Engineer: What surface does this nanobody cover on its target, a DUF1450 domain-containing protein from Geobacteraceae?

The target: MKIRFCQHNQGSGLFTQKLLAQYPDLDIKLKKCAKKCKICKQQPFAVVDKQLVMAADGDALYGQLLVLIDQKNS

The starting nanobody, numbered sequentially: QVQLVESGGGLVQAGDSLRLACAASGITLSRVINGWFRQAPGKEREYIARISSNGDDTYYADSVKGRYTISRDNAKNTAYLQMNSLKPEDTANYYCAAFDQIPSEGYDVWLSYWGQGTQVTVSS

This is the structural model for those sequences.
Amino acid sequence: MKIRFCQHNQGSGLFTQKLLAQYPDLDIKLKKCAKKCKICKQQPFAVVDKQLVMAADGDALYGQLLVLIDQKNS
Amino acid sequence: QVQLVESGGGLVQAGDSLRLACAASGITLSRVINGWFRQAPGKEREYIARISSNGDDTYYADSVKGRYTISRDNAKNTAYLQMNSLKPEDTANYYCAAFDQIPSEGYDVWLSYWGQGTQVTVSS
Repeated sequence: MKIRFCQHNQGSGLFTQKLLAQYPDLDIKLKKCAKKCKICKQQPFAVVDKQLVMAADGDALYGQLLVLIDQKNS
Repeated sequence: QVQLVESGGGLVQAGDSLRLACAASGITLSRVINGWFRQAPGKEREYIARISSNGDDTYYADSVKGRYTISRDNAKNTAYLQMNSLKPEDTANYYCAAFDQIPSEGYDVWLSYWGQGTQVTVSS
């Protein structure tokens, strides 16, 4: 599973640290804008296996990522 | 437009059971992933349970596995979390969430919807 964060989203570094601590095999990278600079500046988002994940706040984004990771591992 | 409303929280004693409900409107729960999260004071939000859109796959965090059961009543468009053998450590605000995947211009997009939470307090 490939996860790409926009480095301008607040909390993306913390999310990377927490996810890799729990799931060491994740392929996580921080990108400047992930070619979505408009979205990157407006709200939390990530790209997961070329799927856009959008959320209203950081807790919502992180919770959604945990569900997507869990669903793939099922 | 989409609304998730949790209910069933309250004050109980250790060892008691509670059933939380999450009534949905503007979205059909059998077409989305439904999850439960909780947040204790001063702690981060914890992912505790999930049920797949077709109901066949469930997840439980180790902290609640064996004590909690997630379920859904499609006719009422309502999800449930049965909580048994409650402990003081289960004291938290409990949130219902729905995760929907929609197509958008050649990409799939994941969106999330969250309820306001219902407080569960477990006294010793």

Analyst: Mainly a helix and a neighboring strand. The binder's framework and CDR2 lie against the helix around V67 and D70, while CDR3 pairs with the strand at L52 and M54. Every structure and outcome here is a computed prediction, not a measurement.

Engineer: Would R50W bind better or worse than the start?

Analyst: Far worse, by prediction. The binder's R50 forms a salt bridge with the target's D70, hydrogen-bonds to S74 and rests on V67. Tryptophan is bulky and uncharged, which may be why the mutant finds no reliable placement.

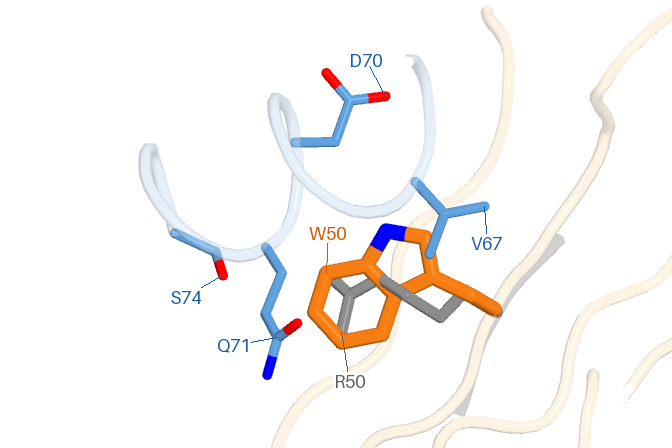
R50W beside target V67, D70, Q71 and S74, with the old side chain gray, the new orange and the target blue. In every panel, a dashed line is a polar contact in that particular model; the text goes by what most predictions agree on, which may be fewer bonds.

Engineer: Does Y107F outperform the start?

Analyst: No, predicted binding is on par. This CDR3 ring grazes the target's K50, and without its hydroxyl also brushes L52. R50 loses its bond to S74, apparently at little cost. Y107 stays.

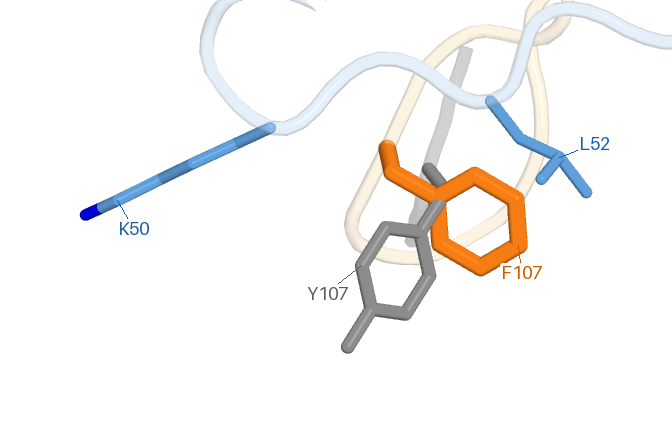
Y107F near target K50 and L52.

Engineer: How does D108V stack up?

Analyst: Ahead in predicted binding, so it becomes the best design so far. The backbone hydrogen bond to the target's L52 persists, valine adds packing against Q51, and the binder's Y107 settles onto L52. A compact nonpolar group probably lies against this strand more easily than aspartate.

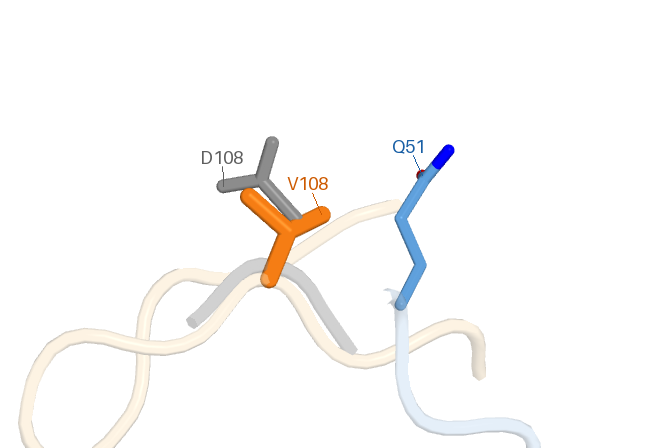
D108V beside target Q51.

Engineer: Is I33Y with F99N better or worse than that?

Analyst: Predicted to be far worse, with no dependable docking. I33 in CDR1 and F99 in CDR3 both lean on the target's V67, and F99 also on Q64. Enlarging one and making the other small and polar could disrupt that nonpolar cluster, though either might suffice.

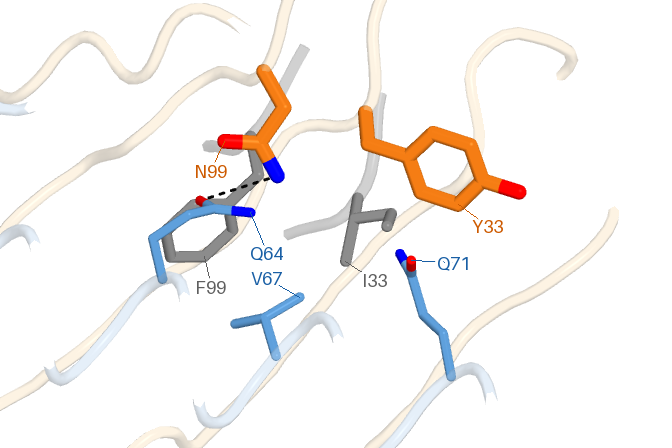
I33Y and F99N near target Q64, V67 and Q71.

Engineer: Does F99Y with V108N beat the best design so far?

Analyst: No, it is expected to bind far worse, and its position is uncertain. Polar groups arrive where F99 meets the target's Q64 and V67 and where V108 meets Q51. Burying them may be costly, but their effects can't be separated.

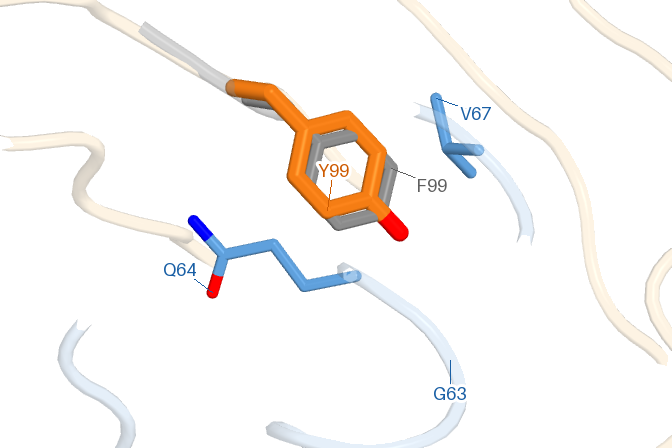
F99Y beside target G63, Q64 and V67.

Engineer: Where does Y59K with W110D stand?

Analyst: Far behind in the predictions, without a credible complex. Y59 in CDR2 rests on the target's D70. W110 covers Q51, V53 and L68, hydrogen-bonds to Q51, and pairs its backbone with L52 and M54. Aspartate seems poorly suited to that greasy patch, although the lysine may contribute.

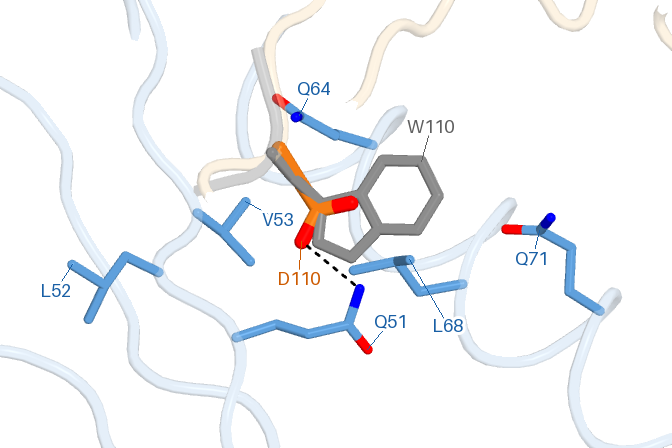
W110D among target Q51, L52, V53, Q64, L68 and Q71.

Engineer: Would S112T help or hurt?

Analyst: It hurts predicted binding greatly, leaving the docking unresolved. S112 in CDR3 only skims the target's M54, A55, A60 and Q64. Such light contacts don't explain the loss, though there may be no room for another methyl group.

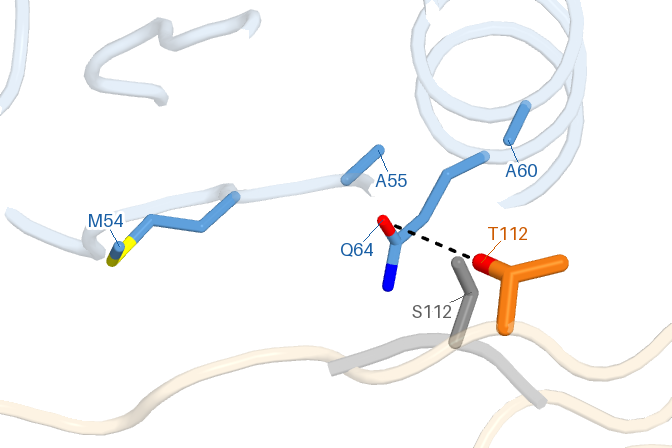
S112T near target M54, A55, A60 and Q64.

Engineer: Is D100A with Q101T an improvement?

Analyst: Yes, a predicted one, and both mutations carry forward. CDR3 position 100 has no lasting target contact before or after, and threonine gives up Q101's hydrogen bond to the target's Q51. The contacts explain neither the gain nor which mutation supplies it.

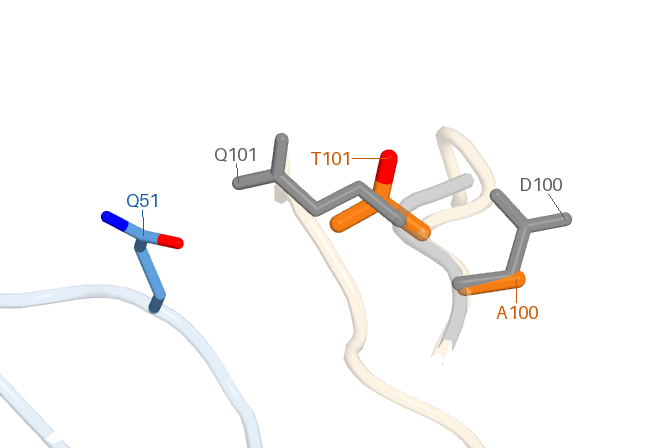
D100A and Q101T with target Q51.

Engineer: How does P103I with V108E compare?

Analyst: Far behind, as modelled. CDR3 position 103 stays clear of the target, while E108 barely reaches Q51 and L52, losing valine's packing and backbone bond. W110 also loses its bond to Q51. New contacts, from W110 to the target's Q64 and from the binder's E44 to K18, apparently don't compensate.

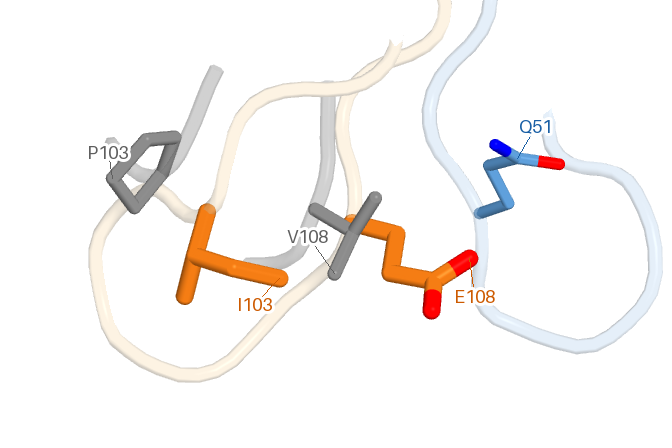
P103I and V108E with target Q51.

Engineer: Is V108E alone better or worse than the best design so far?

Analyst: Worse by prediction, though less severely, suggesting that losing the rigid P103 added to the previous drop. Glutamate again loosens the hold on the target's Q51 and L52, and Y107 leaves the target's K36, although the binder's L111 gains a backbone bond to Q64.

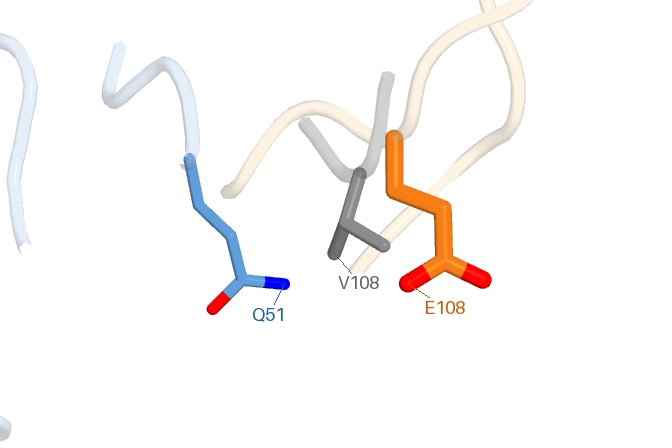
V108E beside target Q51.

Engineer: Does V108Y outperform valine?

Analyst: No, its computed binding is far worse. Tyrosine likewise only grazes the target's Q51 and L52, and Y107 again leaves K36. In this version of the loop, larger side chains seem to unsettle the strand pairing.

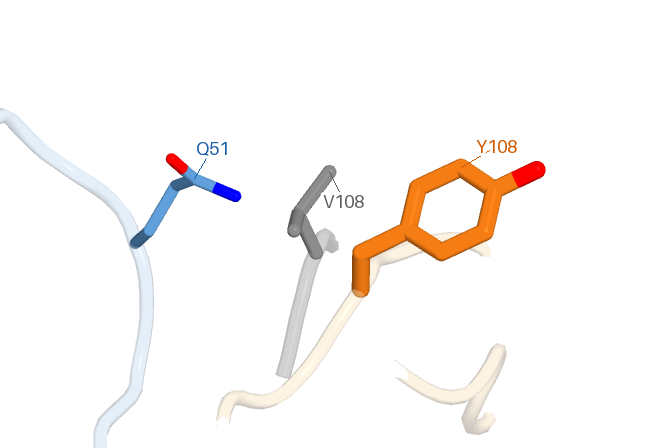
V108Y beside target Q51.

Engineer: How does I33F with Y59F fare?

Analyst: Far behind in predicted binding, with no trustworthy placement. A ring replaces I33 against the target's V67, and the ring on D70 loses its hydroxyl. Crowding or lost polarity could be responsible.

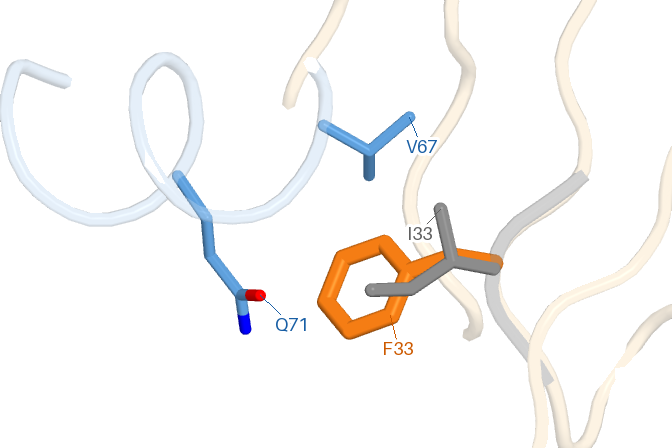
I33F near target V67 and Q71.

Engineer: Would R50H bind better or worse?

Analyst: Far worse, by prediction, and no clear binding mode emerges. Histidine is shorter and mostly neutral, a poor substitute in the salt bridge to the target's D70. Together with R50W, this suggests that arginine's reach and charge matter.

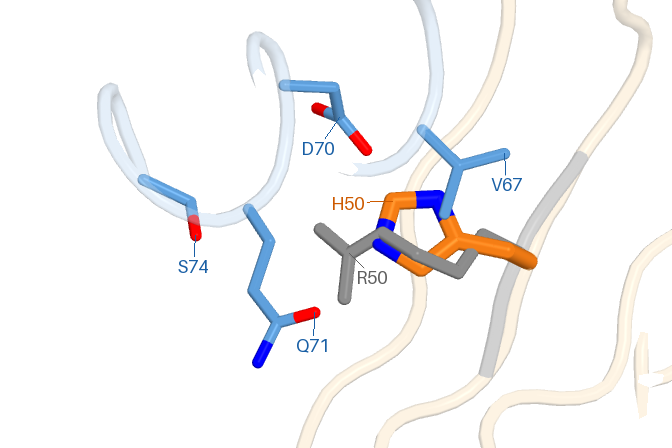
R50H laid onto the earlier design's pose, beside target V67, D70, Q71 and S74.

Engineer: Does V108E with W110F beat the best design so far?

Analyst: Yes, it is predicted to bind better, and both mutations are kept. E108 drops valine's packing on the target's Q51 but holds the backbone bond to L52. F110 preserves tryptophan's packing and strand pairing, and adds packing and a backbone bond to Q64. T101 now hydrogen-bonds to Q51 in tryptophan's place, while the binder's F37 leaves V67.

Since V108E alone is unfavorable, W110F makes the difference in this pairing, perhaps because the smaller ring seats better between strand and helix. W110F alone is untested.

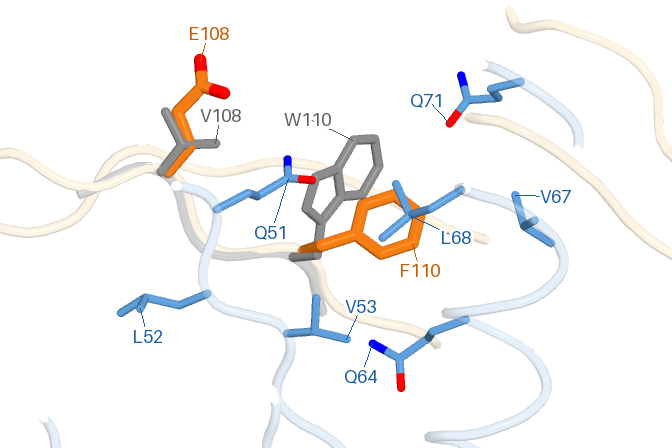
V108E and W110F among target Q51, L52, V53, Q64, V67, L68 and Q71.

Engineer: How does F99Q with E108L stack up against that?

Analyst: Far behind in the predictions, with no settled arrangement. Glutamine removes the ring lying on the target's Q64 and V67, and leucine changes the residue paired with L52. Every mutant replacing F99 fares poorly, but each carries another mutation too.

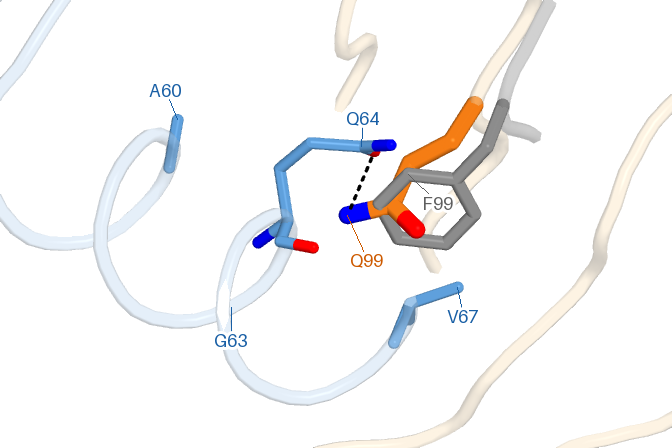
F99Q near target A60, G63, Q64 and V67.

Engineer: Is Y59F with E108T better or worse?

Analyst: Expected to be far worse, again without convincing docking. The ring on the target's D70 loses its hydroxyl, and a short, branched residue enters the pairing with L52. Both mutants containing Y59F drop sharply, which casts suspicion on it without isolating it.

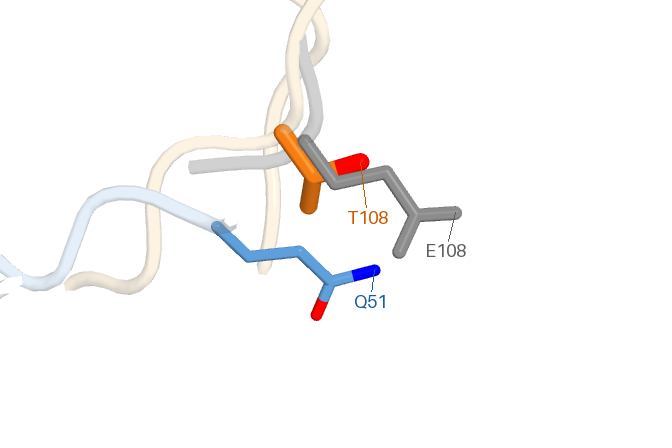
E108T beside target Q51.

Engineer: Which design is best overall?

Analyst: The one carrying D100A, Q101T, D108E and W110F relative to the start. Its interface is modelled confidently, and its predicted binding is far better.

Its sequence: QVQLVESGGGLVQAGDSLRLACAASGITLSRVINGWFRQAPGKEREYIARISSNGDDTYYADSVKGRYTISRDNAKNTAYLQMNSLKPEDTANYYCAAFATIPSEGYEVFLSYWGQGTQVTVSS

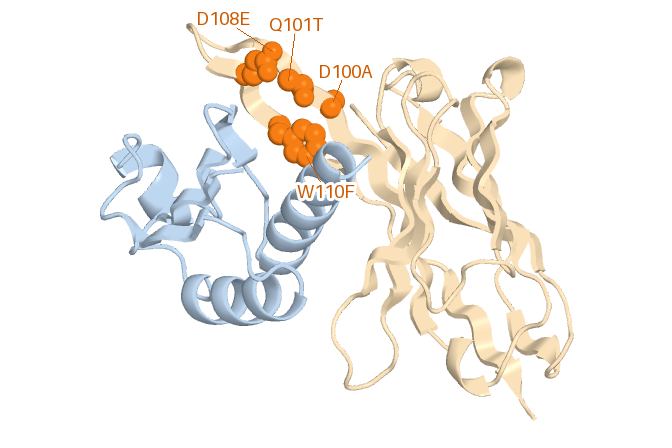
The final complex, target pale blue and binder pale orange, with side chains that differ from the start as orange spheres.

Engineer: So what does this target want from a binder?

Analyst: Along the helix, the predictions favor a long positive side chain, R50, at the target's D70, with Y47 and Y59 alongside. The target's V67 suits nonpolar cover from I33, Y47 and F99. The binder's E44 pairs with K18, and W114 rests on A60.

Along the strand, they favor CDR3 backbone pairing with L52 and M54, and an aromatic residue at 110 over V53 and L68. Position 108 depends on its neighbors: valine does best beside W110, yet glutamate with F110 does better still. Small polar T101 and S112 hydrogen-bond to the target's Q51 and Q64.

They disfavor tryptophan or histidine at 50, tyrosine at 108 and threonine at 112. Less certainly, because the evidence comes from paired mutations, they discourage rings at 33, added polarity at 99, charge at 110, and replacing Y59 or P103.